The target was a KA1 domain-containing protein from Gammaproteobacteria.

Target sequence: MTYTRRMKRIAVLLLLMAFSGGVRSQDVAPEALLGTFEGPLVIGRDSMTLAFTFSMTGGELRAQLFSAAMGIYGMPADSVSVSENAVRIAIPRLDLEFTGRLRLDESGVRVQRIDGDWFQYSEMVPVILLPVDAPSF

Starting nanobody binder, numbered sequentially like the target: QVKLQESGGGLVQPGESLTLSCAVSVRLFFLKSVGWYRQAPGKQREMVASITAYGITNYLDSVKGRFTVSRDNTKNTVKLQMNSLKPEDTAIYYCNARRVRRGESYDYWGQGTQVTVSS

In silico complex, binder last:
């Protein structure tokens, strides 16, 4: 009786998960984001290379910013969070927010691209970040 | 509080060069931009050159090609190289820094340094 009720609840849960294919309610695992992601911030005819390095400490996701143009070599973010398939990074002392949509590889294990929006000084600049072994600068 | 200290002003002849320097009391990456303004007697203060946190520069049309603004992130300094100086460049030159915090803009000014180009 109790065992049968448990099995029915599991089956109902699996059916609900199958029906949610168009809208994702599950967070991307923070482990899929670990490592360094780099790309160009393009402003008019100029560009500067940006990188975020993500790490896990005590179960908490952390990020560090790199930008040679700004003279920044590993500035820790004040907050980092993942919600569904998006990452949000805030560094208020730089007037900076970054939000990115996370694109997973076919296995669903690793993020292969971040489609980001760099918001600073009341301007938003789109930037695509790709995985690299280490910041190139 | 951002403090700005100008140096390098002086008296020169037309066609000569000067380098102005602005020492900044905070790391330059905290500032949206650092720039140079000038004010001649009886005239309004005008922007001469600016450089952003990203290294992007902007110039007054009448100085473009003659003046170059640059920054040194290690020394926390911003310089204005002024070449081919003309009598109309005579003014007090001010360093300005703009900081944005929580969407609000703050301006900081130095004391100014005199540049005189005598004909």
């Amino acid at each position: 009786m109790t065992y049968t009720r448990r099995m029915k609840r599991i089956a109902v849960l699996l059916l609900l998960m199958a029906f949610s294919g168009g809208v994702r309610s599950q967070d991307v695992a923070p482990e899929a984001l670990l490592g360094t992601f780099e790309g160009p911030l393009v402003i008019g005819r100029d560009s500067m290379t940006l990188a975020f390095t993500f790490s896990m400490t005590g179960g908490e996701l952390r990020a560090q910013l790199f930008s040679a143009a700004m003279g920044i070599y590993g500035m820790p973010a004040d907050s980092v969070s993942v919600s569904e398939n998006a990452v949000r990074i805030a560094i208020p002392r730089l007037d900076l927010e970054f939000t990115g949509r996370l694109r997973l590889d076919e296995s669903g294990v690793r993020v292969q691209r971040i489609d980001g929006d760099w918001f600073q000084y009341s301007e938003m600049v789109p930037v695509i970040l790709l995985p690299v072994d280490a910041p190139s600068f | 509080q951002v403090k700005l200290q100008e140096s390098g002003g002086g008296l020169v002849q037309p066609g000569e060069s000067l380098t102005l320097s602005c020492a900044v009391s905070v790391r330059l990456f905290f500032l949206k931009s650092v720039g140079w303004y000038r004010q001649a007697p009886g005239k309004q203060r005008e922007m001469v050159a600016s450089i952003t946190a990203y290294g992007i520069t902007n110039y007054l049309d009448s100085v473009k090609g003659r003046f170059t603004v640059s920054r040194d992130n290690t020394k926390n300094t911003v310089k204005l190289q002024m070449n081919s100086l003309k009598p109309e460049d005579t003014a007090i030159y001010y360093c300005n820094a703009r900081r944005v915090r929580r969407g609000e803009s703050y301006d900081y000014w130095g004391q100014g340094t005199q540049v005189t180009v005598s004909s």

All structures and effects on binding were computational predictions, not measurements.

In the first step, the binder underwent F30I and Y54D, and its complex was predicted to form far less readily. Binder F30 had rested against target R93, while Y54, in CDR2, had sat among target L41, I43, M48 and M70 and hydrogen-bonded to W118 and Q120. The variant could not be placed reliably, but a short, charged aspartate probably suited that largely hydrophobic site poorly.

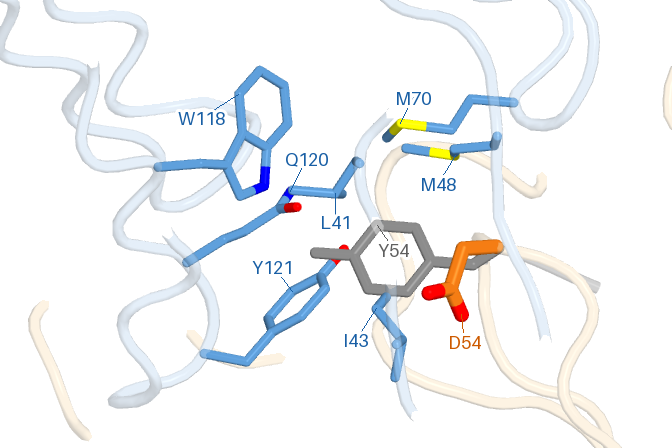
Y54D overlaid on the earlier pose, with the old side chain gray, the new one orange and target residues, including I43, M48 and Q120, blue. Each close-up shows one of several predicted models, with close polar atoms joined by dashes; the description keeps to bonds found in a majority of the models.

Predicted binding with F29Y, L31N and Y54F worsened. The pose shifted, moving binder residue 29 from target M70, I72 and M75 to M48 and A69. Lacking the tyrosine hydroxyl, binder F54 touched target W118 and Q120 without hydrogen-bonding to them, while residue 31 stayed peripheral. Either aromatic replacement could have unsettled the original fit.

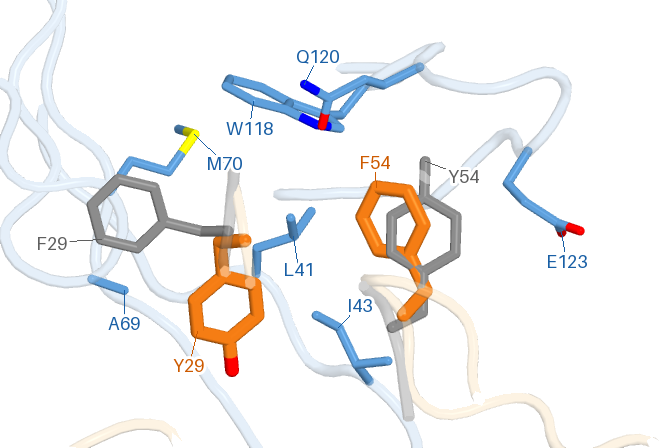
Y54F and F29Y near target I43, A69 and W118, with the old binder overlaid on the new pose.

F29W with R102Q seemed to diminish modelled affinity sharply. Binder F29, in CDR1, had lain against target M70, I72 and M75, whereas R102 had only grazed target D95. No dependable pose emerged to explain the loss.

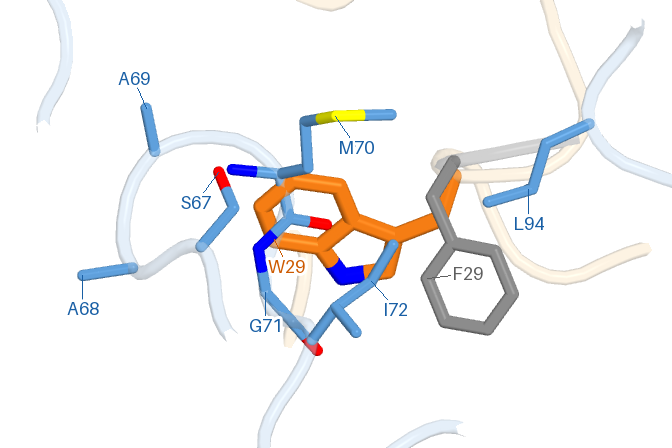
F29W overlaid on the earlier pose beside target M70, I72 and L94.

With A53V and V100Q, predicted binding went up, and this variant displaced the starting design as the incumbent. Binder residue 53 moved from target Y121 to M70, a plausible partner for the larger nonpolar valine. In CDR3, Q100 kept contact with target Y121 and added a hydrogen bond to D95, which a valine side chain could not offer. Either replacement may have contributed.

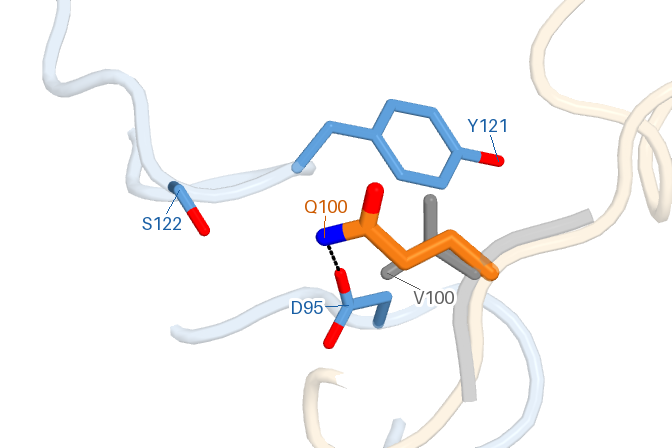
V100Q beside target D95, Y121 and S122.

Judged against the incumbent, Y54F with Q100V conferred greatly diminished predicted binding. Binder Y54 had hydrogen-bonded to target W118 and Q120, and binder Q100 to target D95. The new pose was uncertain, but removing the polar groups from both side chains was a likely cause.

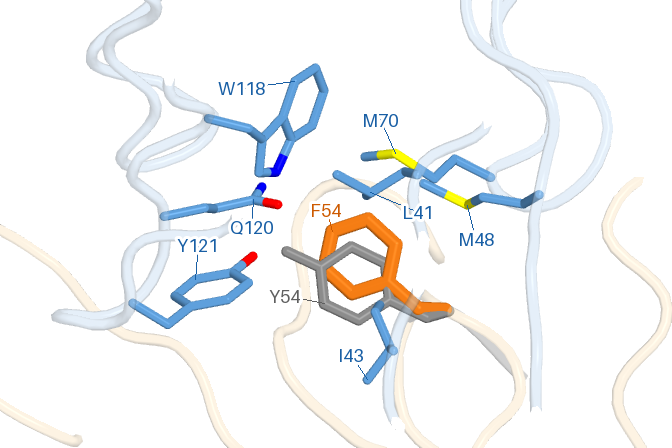
Y54F overlaid on the earlier pose near target I43, W118 and Q120.

When the binder instead underwent Y54F and Q100T, its complex was expected to form much less readily. Again, no reliable pose was found. Threonine kept a polar group at binder position 100, but may have been too short to reach target D95, or unable to offset the missing tyrosine hydroxyl.

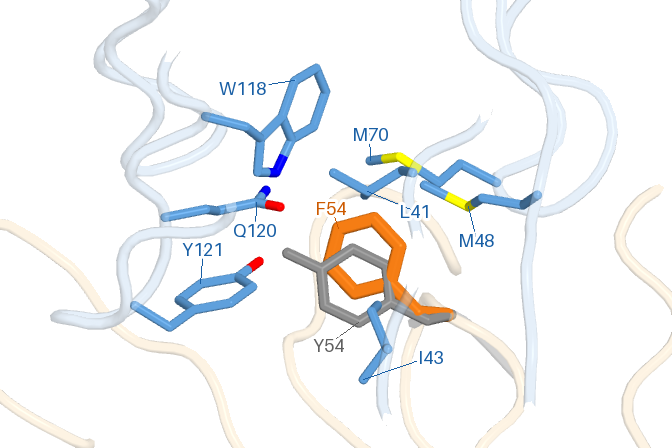
Y54F superimposed on the earlier pose among target M48, W118 and Q120.

Computed binding with F30E, I56L and R102S improved, and all three were carried forward. Binder E30 gave up the old ring's packing against target R93 and L94, but binder F29 now reached L94, and R101 engaged the target's R93 backbone and D95. Binder L56 added contact with target D46, and the S102 backbone hydrogen-bonded to target D95. Together these gains apparently outweighed the losses, which included the hydrogen bond from binder Y54 to target W118.

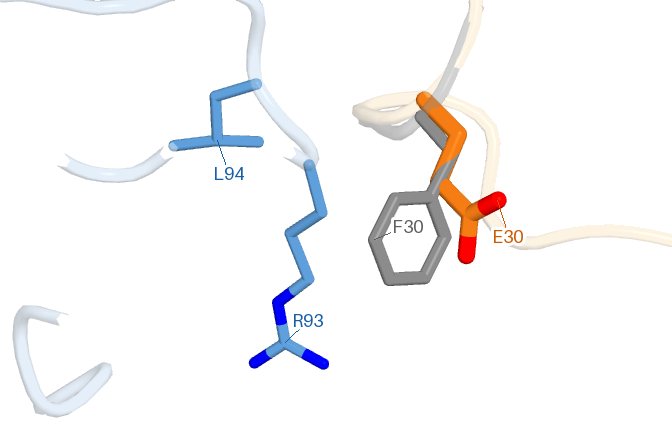
F30E beside target R93 and L94.

K32P, Y54F and S102N together appeared to reduce predicted affinity severely. Binder K32 had leaned on target Y121, Y54 had hydrogen-bonded to target Q120, and the S102 backbone to target D95. Proline may have distorted CDR1 and compounded the loss of the hydroxyl, although there was no trustworthy pose to confirm this.

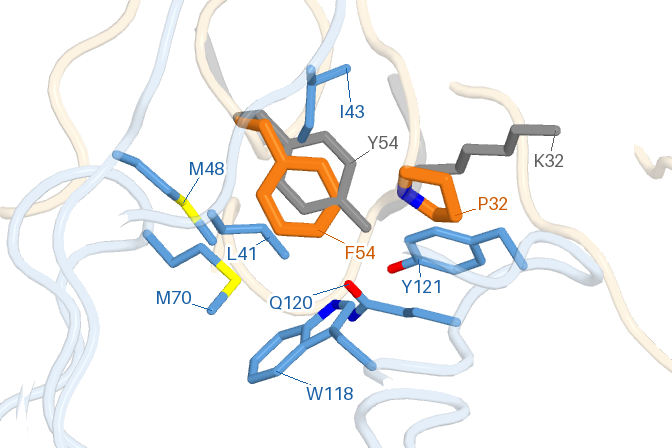
Y54F and K32P overlaid on the earlier pose near target M70, Q120 and Y121.

With V53M, Y54Q and G103S, modelled binding went down steeply. Binder Q54 still hydrogen-bonded to target Q120 but no longer packed against it or M70, suggesting that a polar group could not substitute for the ring. Binder M53 added contact with target Y121, S103 made no lasting contact, and F29 lost touch with target M70.

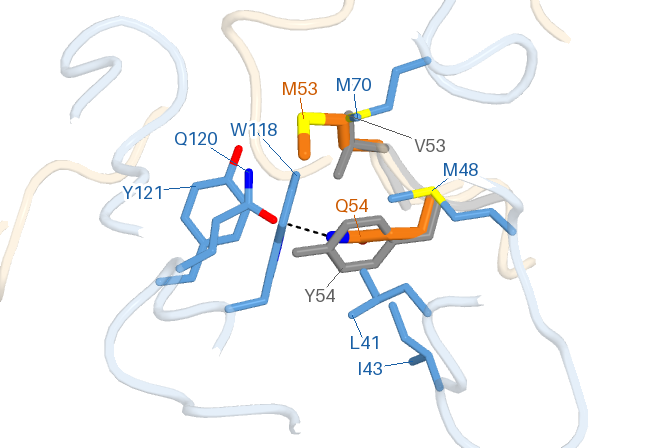
Y54Q and V53M among target I43, M48, M70 and Q120.

Relative to the incumbent, V53I, Y54F and Q100R conferred much weaker predicted binding. Binder V53 had touched target M70, Y54 had hydrogen-bonded to target Q120, and Q100 to target S122 and the Y121 backbone. The variant had no well-defined pose, so crowding by the larger side chains and loss of the hydroxyl remained only possible explanations.

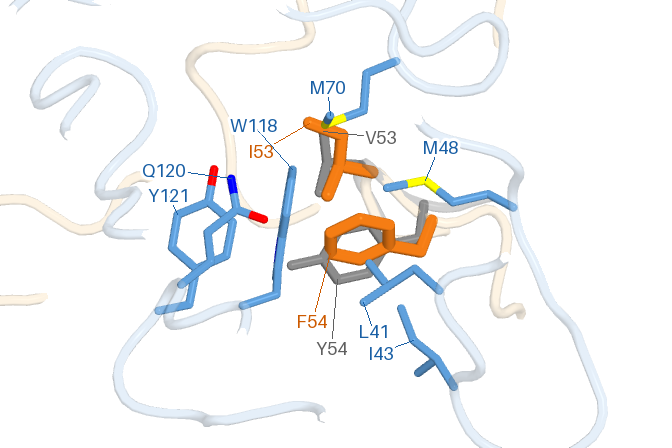
Y54F and V53I overlaid on the earlier pose near target M70, Q120 and Y121.

Once the binder underwent T52N, L56F and N58D, its complex was predicted to form more readily, making this the new incumbent. Binder F56 retained target I43 and D46 and extended to S47 and M48, while Y54 regained contact with target L41 and its hydrogen bond to W118. Binder positions 52 and 58 made no persistent contact before or after. The broader aromatic surface was thus a plausible source of the gain, though this step did not isolate it.

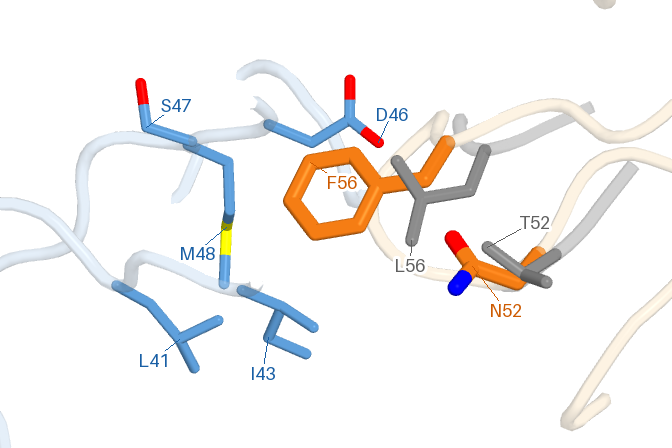
L56F and T52N with target I43, D46, S47 and M48.

Predicted binding with F29W and L31V held about level, and the incumbent was retained. Binder W29 preserved contact with target I72, M75 and L94, though not R93, and residue 31 still only brushed target Y121. The patch apparently accepted a larger ring in this design, so tryptophan alone was not a sure explanation for the earlier loss with F29W and R102Q.

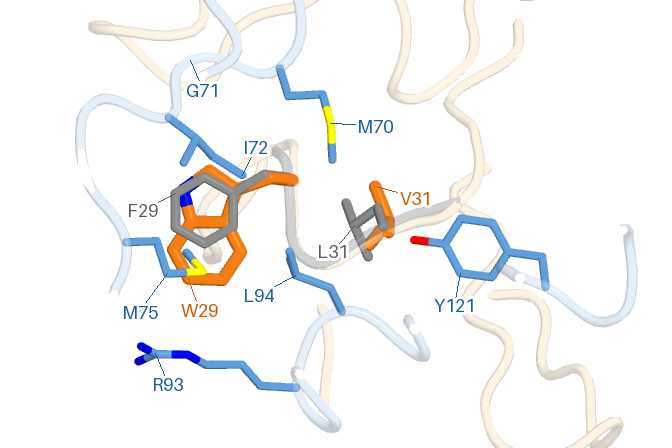
F29W and L31V near target I72, M75, L94 and Y121.

F29L, L31F and K32T seemed to diminish computed affinity greatly. Binder F29 had covered target I72, M75, R93 and L94, while K32 and, marginally, L31 had met target Y121. These CDR1 replacements may have disturbed both sites, but the pose was too uncertain to tell.

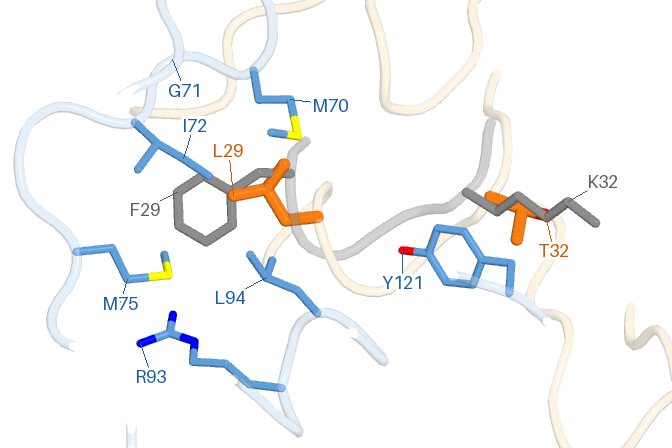
F29L and K32T overlaid on the earlier pose beside target I72, L94 and Y121.

With V53A and Y54T, expected binding fell sharply. Binder T54 kept only target M48 of the tyrosine's partners, and A53 scarcely reached target M70. Binder F56 also lost target S47 and M48. The smaller side chains probably left the hydrophobic site underfilled.

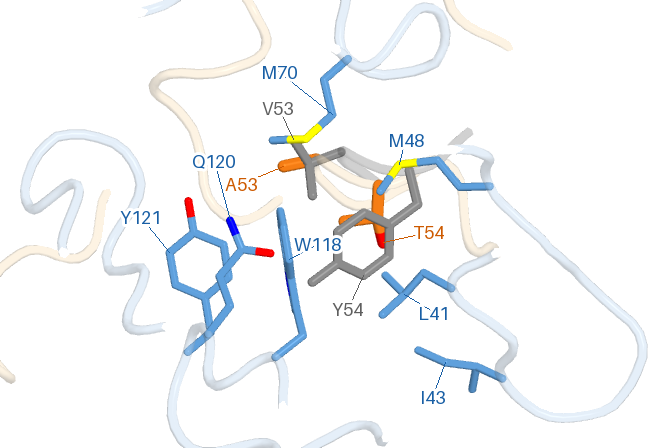
Y54T and V53A among target L41, I43, M48 and M70.

Compared with the incumbent, Y54F, F56I and Q100T conferred far poorer predicted binding. Binder F54 retained target L41, I43, M48 and M70 but lost the hydrogen bonds to W118 and Q120. Binder T100 likewise touched target Y121 without bonding to its backbone or to S122, and binder I56 lost target S47. Much of the packing survived, suggesting that the missing hydrogen bonds mattered.

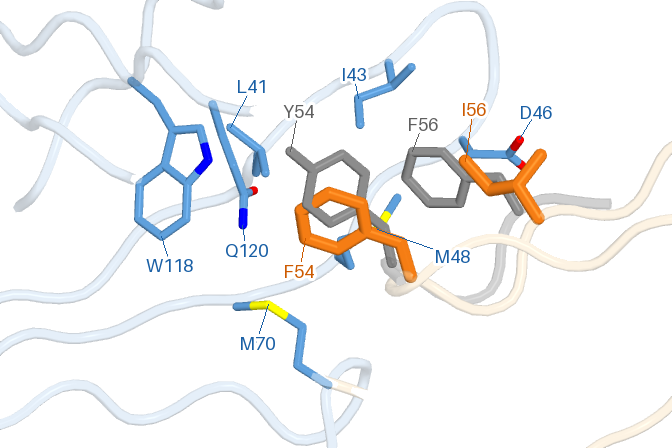
Y54F and F56I near target I43, D46, W118 and Q120.

The best design carried F30E, T52N, A53V, I56F, N58D, V100Q and R102S. It had a confidently modelled interface and was predicted to bind far better than the starting nanobody.

Final sequence: QVKLQESGGGLVQPGESLTLSCAVSVRLFELKSVGWYRQAPGKQREMVASINVYGFTDYLDSVKGRFTVSRDNTKNTVKLQMNSLKPEDTAIYYCNARRQRSGESYDYWGQGTQVTVSS

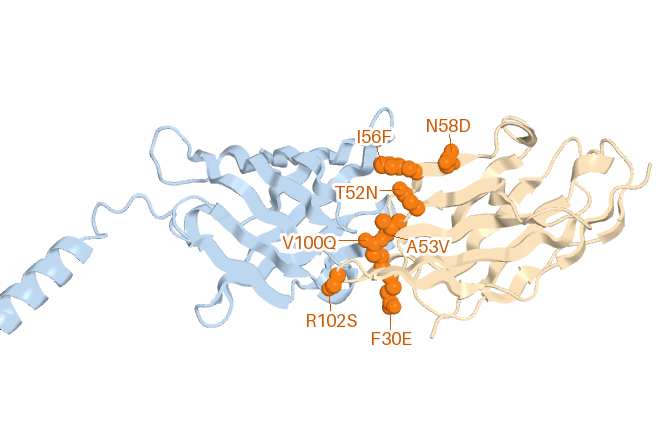
The final complex, with the target pale blue, the binder pale orange and side chains differing from the start as orange spheres.

Overall, the predictions favored a tyrosine at binder position 54, with its ring against target L41, I43, M48 and M70 and its hydroxyl available to W118 and Q120. Beside it, they favored a compact hydrophobic residue at 53 for target M70 and an aromatic at 56 spanning target I43 and D46 to M48. In CDR1, an aromatic at 29 suited target I72, M75 and L94, and K32 remained against target Y121, whereas the ring at 30 was dispensable. CDR3 supplied polar contacts, through glutamine at 100 to target Y121 and S122, and through R101 and S102 to target R93 and D95. Framework R71 and N73 held the backbone of target A69. The predictions disfavored every variant that replaced binder Y54, K32 or the acquired V53 or Q100, although none of these residues was ever changed alone.